# Mutating a minibinder against a Flavobacterium DUF4348 protein

The binder covers a surface where the target's strands and helices present aromatic side chains among charged ones. The target is a DUF4348 domain-containing protein from Flavobacterium, and the binder has 73 residues.

Target sequence: MNKIKITITSLLISFIMQAQEKSEAENFIIDFFKKREKDKVTYYTDKIWPFNLEGIKDALKKTTLQIRDTRFAKDIDEMPISIVFTNKEMDYVYNEIEKNNKEGWAKGKLKDVEFIASENRDKYGTAIYSFSKPVFLRNNTICIFYYDGNEMGTLRTFMKINSEWKYYSMFFQWVN

Starting binder: MIIQYFKNEGGEIMERYEFDNLNDIFDFFKKRLRELKKTDPEEYKRLLRLYKNFLEDIMKDTGGDNEEEYLDF

A model of the two together, with the target as the first chain:
Amino acid sequence: MNKIKITITSLLISFIMQAQEKSEAENFIIDFFKKREKDKVTYYTDKIWPFNLEGIKDALKKTTLQIRDTRFAKDIDEMPISIVFTNKEMDYVYNEIEKNNKEGWAKGKLKDVEFIASENRDKYGTAIYSFSKPVFLRNNTICIFYYDGNEMGTLRTFMKINSEWKYYSMFFQWVN
Amino acid sequence: MIIQYFKNEGGEIMERYEFDNLNDIFDFFKKRLRELKKTDPEEYKRLLRLYKNFLEDIMKDTGGDNEEEYLDF
Repeated sequence: MNKIKITITSLLISFIMQAQEKSEAENFIIDFFKKREKDKVTYYTDKIWPFNLEGIKDALKKTTLQIRDTRFAKDIDEMPISIVFTNKEMDYVYNEIEKNNKEGWAKGKLKDVEFIASENRDKYGTAIYSFSKPVFLRNNTICIFYYDGNEMGTLRTFMKINSEWKYYSMFFQWVN
Repeated sequence: MIIQYFKNEGGEIMERYEFDNLNDIFDFFKKRLRELKKTDPEEYKRLLRLYKNFLEDIMKDTGGDNEEEYLDF
């Protein structure tokens, strides 16, 4: 009896420690796709096209004030009406996105998200094809994250509300 | 401020707009769609598909459930 309880406890502790080794960025992505693609494998690349990096830079340079989107935020009363980012924060966000885009950050680390080679992405239609590493601000209460699919891309702001990442506003989007 | 780009098939930026909020973006799409419905049915169909894709995407981010409200134009 006691040896079995000790063994089970050790397995639970090991399992908990493995879960804690996941990066905050990986946890964000898993949560993001779980909300969107419950019954489907999501396909991605971890590279952002150069033209989209230019759009990210432009938006972060020009947009330091974000106002909460009132039509779609279900937790609106728990969010501030506005966020004023500093230029230092915006430079940090861009530098992290650009650096990690050059190096590749995900490389098959995402449990429920499948990596595909860039040349195969057109086979999946409107599936999400690329996303940035999520960039966290203000003690991991704000996340700035870029993603795109075949016909749309967007740089959006999320806030952590009751341990969940909720949409707050966006910096930009593009459509074909 | 929110920046809206429109790209061609080659990924080149063809149009760039600055909006104060997401509602102004929706109003822009609706106005363009109303005009195209009268003047260019093929472009209307294309832009409507893009607009529906945008709505579906933002609804997934926000948990919204009133997509029909944004299709009345």

The binder's first strand pairs with target F171 to V175, its first helix meets the loop around target F72, and its second helix faces target R36 and R156. All structures and binding effects here come from computer prediction, not laboratory measurement.

Each mutant is compared with the baseline, the best design so far. Residues belong to the binder unless marked as the target's.

## Q4F

Problem: Q4, in the first strand, hydrogen-bonds to and rests against target Q173. What would you expect Q4F to do to binding?

Solution: Probably strengthen it, by the prediction, and this mutant becomes the baseline. F4 gives up the hydrogen bond but lies against target Q173 and V175. Covering more nonpolar surface likely outweighs the loss.

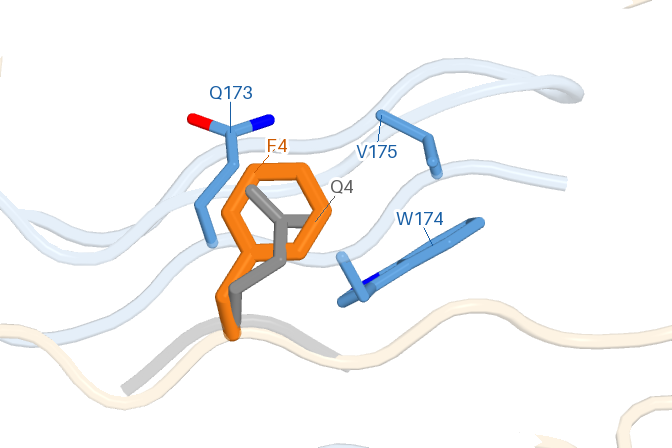
Q4F beside target Q173, W174 and V175, with the old side chain gray, the new one orange and target residues blue. The close-ups each come from a single predicted structure, whose polar contacts are dashed; a bond that most other predictions lack is treated as absent in the text.

## F6N and D57E

Problem: F6, in the first strand, touches target V175. D57, in the second helix, forms salt bridges with target R36 and R156, hydrogen-bonds to target Y147 and touches target M152. Does this mutant retain less affinity than the baseline?

Solution: Yes, far less is predicted, so the baseline stays. N6 makes no stable contact, and E57 keeps only target R36 and Y147. Lost nonpolar cover or an overlong acid could be responsible.

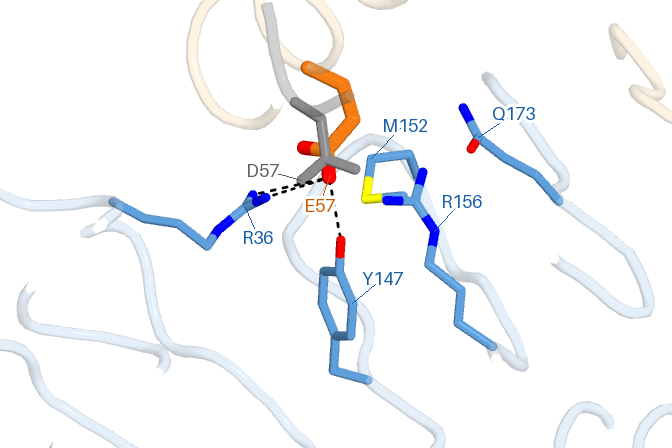
D57E with target R36, Y147, M152 and R156.

## R16K and M59F

Problem: R16, in the second strand, pairs with target D58 but sits near the like-charged target K62. M59, in the second helix, touches target F72. Could these mutations cost the binder some grip?

Solution: No, the modelled grip stays about as before, and neither is kept. K16 has no lasting contact, while F59 still meets target F72. Losing the salt bridge may be offset by escaping repulsion.

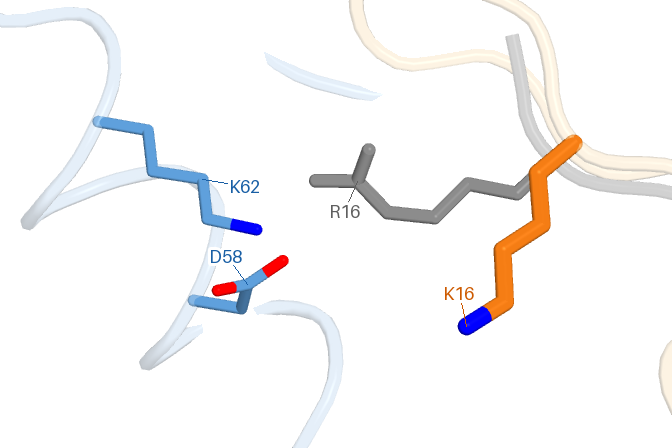
R16K with target D58 and K62.

## K7M and R49V

Problem: K7, in the first strand, hydrogen-bonds to target N52, leans on target W174 and pairs backbones with target V175. R49, in the second helix, forms a salt bridge with target E151. After these mutations, does binding go down?

Solution: No, predicted binding stays roughly level, and the baseline stands. M7 keeps the pairing and lies on target F51 and W174, while V49 loses contact. Nonpolar packing may compensate for the missing polar bonds.

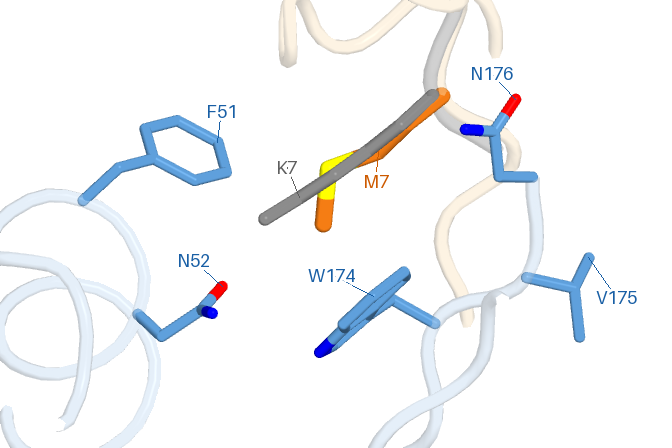
K7M with target F51, N52, W174 and V175.

## I3M

Problem: I3, in the first strand, touches target A59, T63 and F172 and pairs backbones with target F171 and Q173. Is I3M a help, a hindrance or neither?

Solution: Neither, really, in the prediction, so I3 stays. M3 keeps the pairing and lies against target D58, A59 and K62, suggesting room for different hydrophobic shapes.

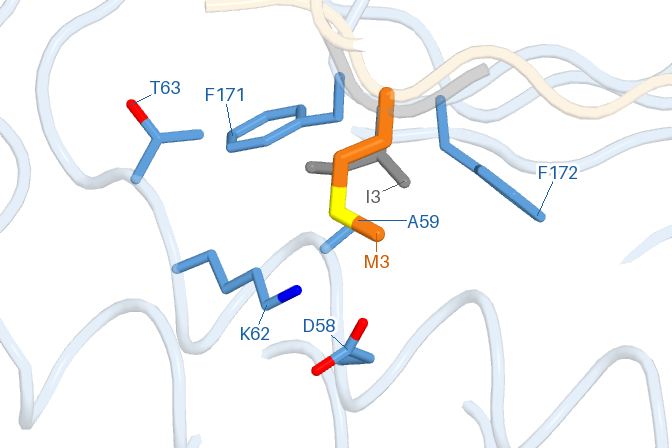
I3M with target D58, A59, K62, T63 and F172.

## E9R

Problem: E9 sits in a loop without stable target contact. Is E9R a good or bad idea for binding?

Solution: Neither: computed binding holds steady, and E9 stays. R9 also finds no partner, which probably explains why reversing the charge matters little.

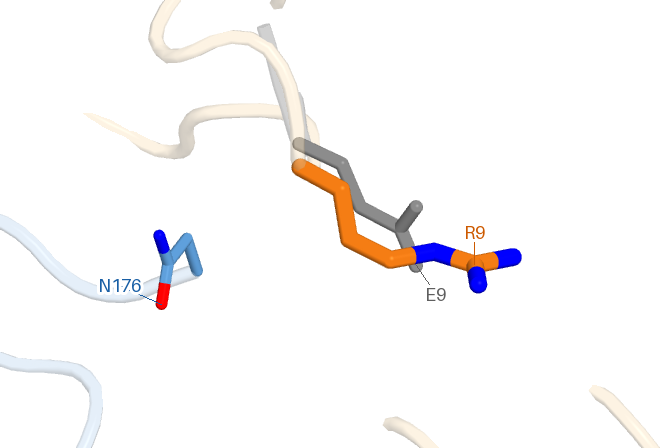
E9R with target N176.

## K7E and N53Q

Problem: K7 meets target N52, W174 and V175, while N53, in the second helix, only grazes target E151 and M152. What would you expect these mutations to do?

Solution: Probably weaken binding greatly, by the prediction, so both are dropped. The mutant has no reliable placement on the target, so its contacts cannot be read. A shorter, acidic side chain beside target W174 is a plausible but unproven cause.

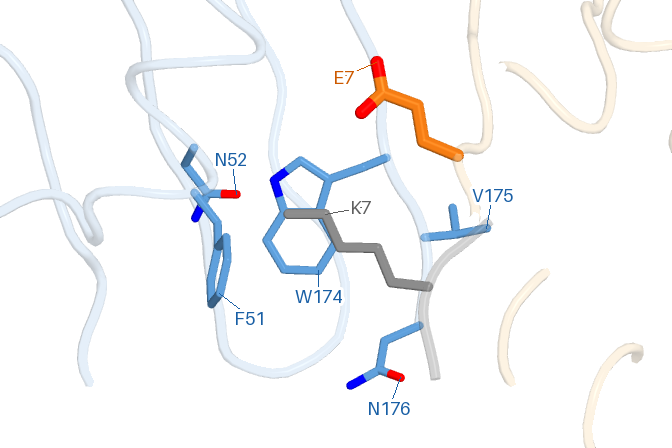
K7E, laid onto the earlier design's pose, with target F51, N52 and W174.

## L22I and L50M

Problem: L22, in the first helix, touches target D69 and F72. L50, in the second, touches target N176. Does this mutant retain less affinity?

Solution: No, about the same is predicted, and the baseline remains. I22 keeps the same partners, and M50 adds target V175. These conservative hydrophobic swaps seem to fit comparably.

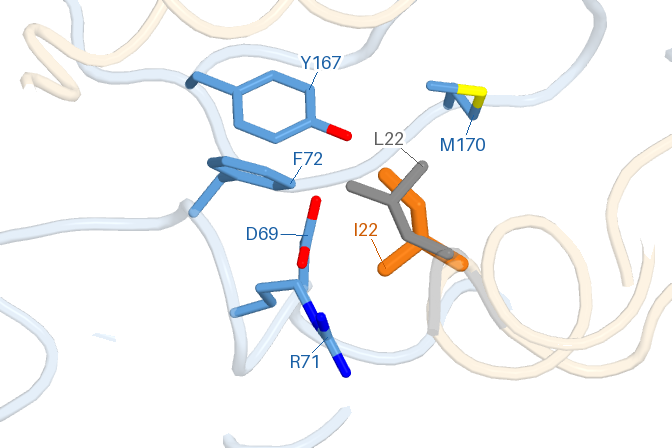
L22I with target D69, R71 and F72.

## L22F and K60E

Problem: L22 rests on target D69 and F72. K60, in the second helix, lies against target R36 and forms a salt bridge with target E37. Could these mutations cost some grip?

Solution: Yes, the modelled grip loosens sharply, and both are discarded. F22 trades target F72 for target M170, while E60 switches its salt bridge to target R36. The ring may fit poorly, or the new acid may repel target E37.

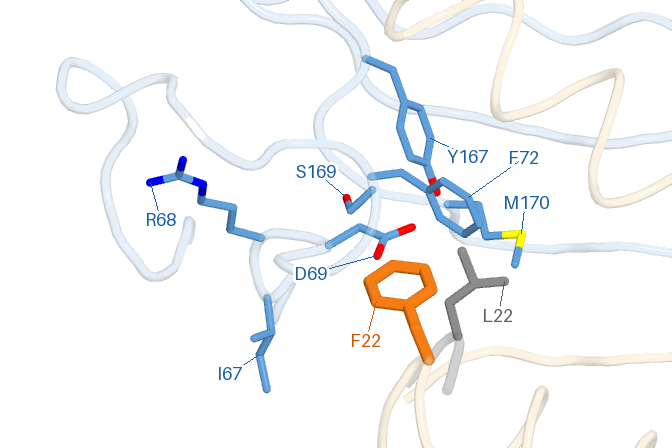
L22F with target D69, F72 and M170.

## N53Q and K60R

Problem: N53 brushes target E151 and M152, and K60 meets target R36 and E37. After these mutations, does binding go down?

Solution: No, it is predicted to stay about level, leaving the baseline unchanged. Q53 remains marginal, and R60 keeps the salt bridge despite the like-charged target R36 nearby. Tolerance of Q53 here points toward K7E as the earlier problem.

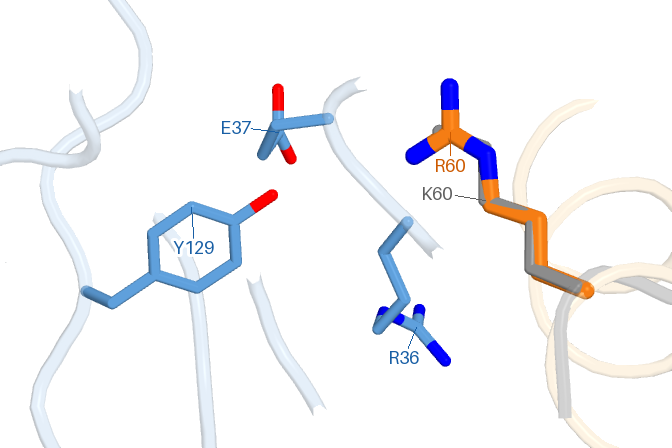
K60R with target R36 and E37.

## E9K and N23D

Problem: E9 has no regular partner, and N23, in the first helix, hydrogen-bonds to target R71. Are these mutations a help, a hindrance or neither?

Solution: Neither, as computed, and they are not kept. K9 remains unengaged, while D23 forms a salt bridge with target R71. Competition from water may leave that pair worth little more than the hydrogen bond.

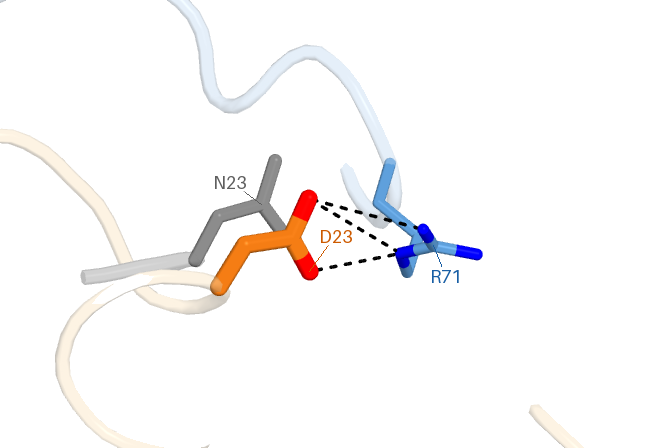
N23D with target R71.

## Y5V and N8S

Problem: Y5, in the first strand, touches target G55, F172 and W174, hydrogen-bonds to target D58 and pairs backbones with target Q173 and V175. N8, in a loop, grazes target N176. Good idea or bad?

Solution: Neither: predicted binding holds about steady, as does the baseline. V5 keeps only the pairing and target W174, while S8 stays peripheral. The tyrosine ring appears dispensable.

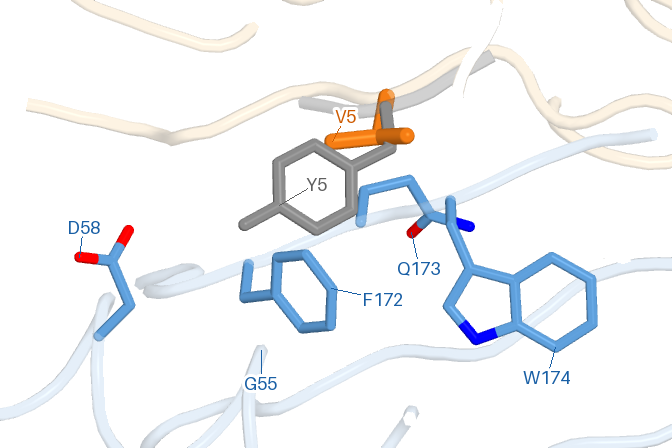
Y5V with target G55, D58, F172 and W174.

## Y5E and K7R

Problem: Y5 and K7 both lean on target W174, and they hydrogen-bond to target D58 and N52, respectively. What would you expect these mutations to do?

Solution: Probably strengthen binding, by the prediction, and this mutant becomes the baseline. E5 loses target G55 and D58 but keeps the pairing and target F172 and W174. R7 retains the lysine's contacts and adds target F51. Arginine's flat, charged tip may suit these rings, and E5 may steady it, but neither mutation can be credited alone.

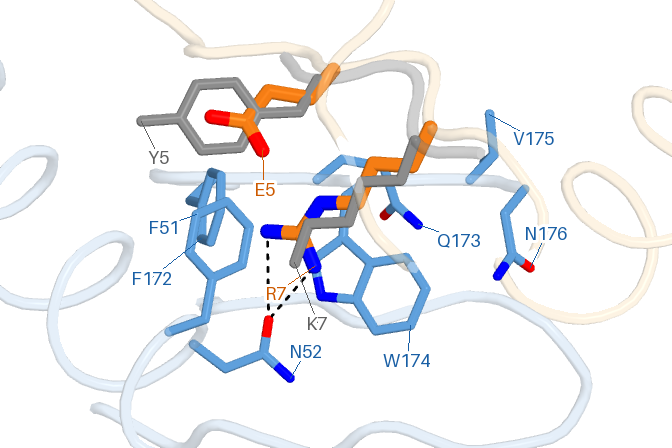
Y5E and K7R with target F51, N52, F172 and W174.

## K52I

Problem: K52, in the second helix, has no stable target contact. Does the K52I mutant retain less affinity?

Solution: No, its predicted affinity is about the same, so K52 stays. I52 likewise makes no contact, probably lying too far away to matter.

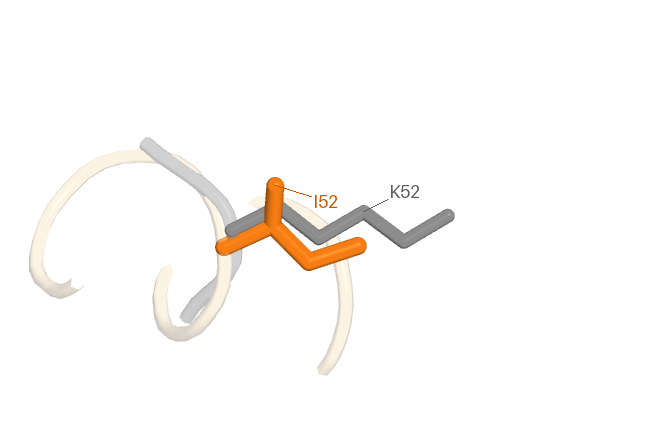
K52I, with no target residue close enough to draw.

## E5Q and F54A

Problem: E5 lies on target F172 and W174. F54, in the second helix, touches target M152, M170 and Q173. Could these mutations cost some grip?

Solution: Yes, the modelled grip loosens, and the baseline stands. Q5 preserves the glutamate's contacts, whereas A54 only skims target M152. Removing the ring likely leaves a gap, though the lost charge at position 5 may contribute.

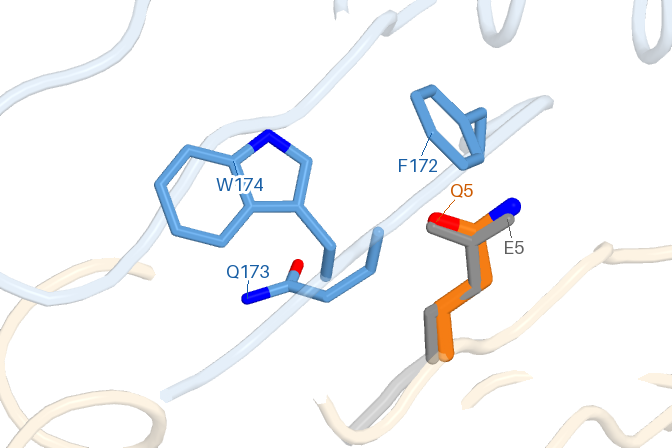
E5Q with target F172, Q173 and W174.

## E5S and D61L

Problem: E5 rests on target F172 and W174. D61, in the second helix, forms salt bridges with target R36 and R156, hydrogen-bonds to target Y147 and touches target F32 and F158. After these mutations, does binding go down?

Solution: Yes, predicted binding falls, and neither is kept. S5 retains only backbone pairing. L61 adds packing against target Y167 but loses the polar bonds. The arginines probably favor an acid here, although E5S may share the blame.

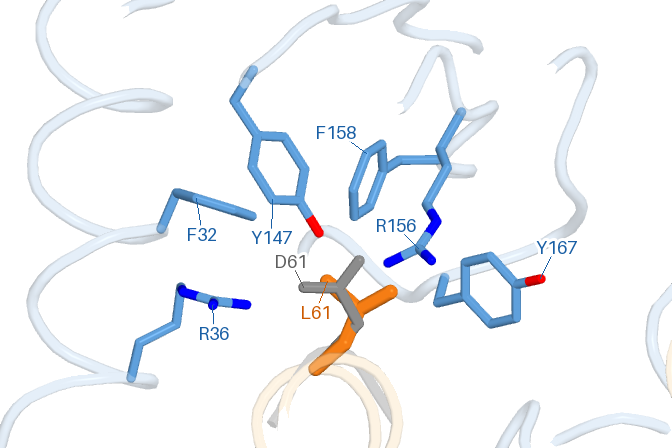
D61L with target F32, R36, Y147, R156 and Y167.

## L50S

Problem: L50, in the second helix, rests against target N176. Is L50S a help, a hindrance or neither?

Solution: Neither, by the prediction, so L50 stays. S50 hydrogen-bonds to the backbone of target N176, perhaps replacing the packing with something of similar worth.

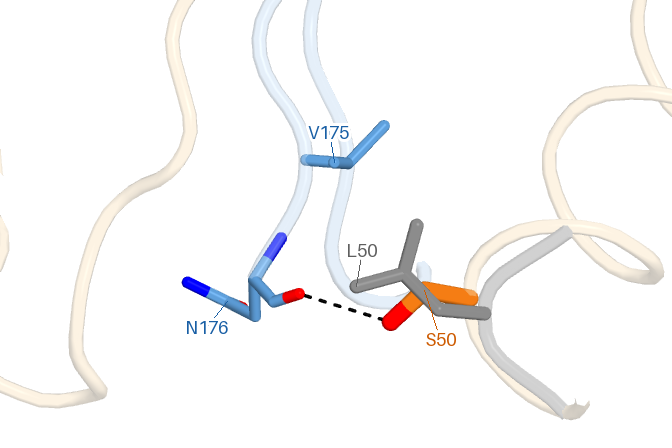
L50S with target V175 and N176.

## The resulting design

The best design carries Q4F, Y5E and K7R. It is predicted to bind far better than the starting binder, with a confidently modelled interface.

Final binder: MIIFEFRNEGGEIMERYEFDNLNDIFDFFKKRLRELKKTDPEEYKRLLRLYKNFLEDIMKDTGGDNEEEYLDF

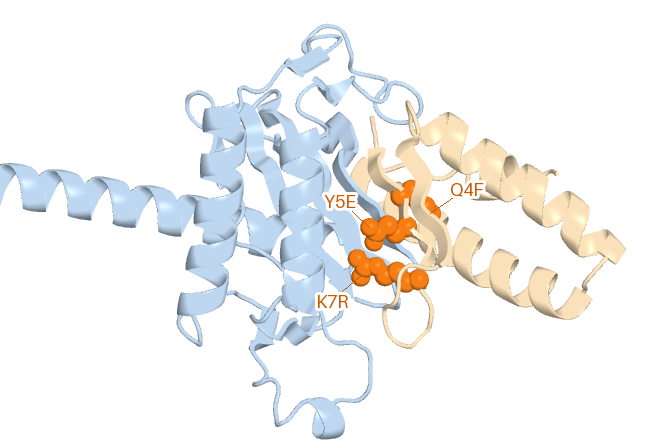
The whole final complex, with the target pale blue, the binder pale orange and side chains that differ from the start as orange spheres.

## What this target wants

The predictions favor a binder strand paired with target F171 to V175. Position 3 accepts isoleucine or methionine, and phenylalanine at 4 is the only gain isolated by a single mutation. F6 covers target V175. E5 with R7 is the favored combination over target W174, with the long side chain at 7 also reaching target F51.

On the helices, the predictions favor aspartates at 57 and 61 facing target R36, R156 and Y147, a large hydrophobic residue at 54, a positive charge at 60 beside target E37, and leucine or isoleucine at 22 against target F72. Positions 9, 50 and 52 appear tolerant.

The predictions argue against an acid at 7 or 60, a ring at 22, a longer acid at 57, and stripping away the nonpolar bulk at 6 and 54 or the charge at 61. Each warning comes from a double mutant, so the individual blame remains an inference.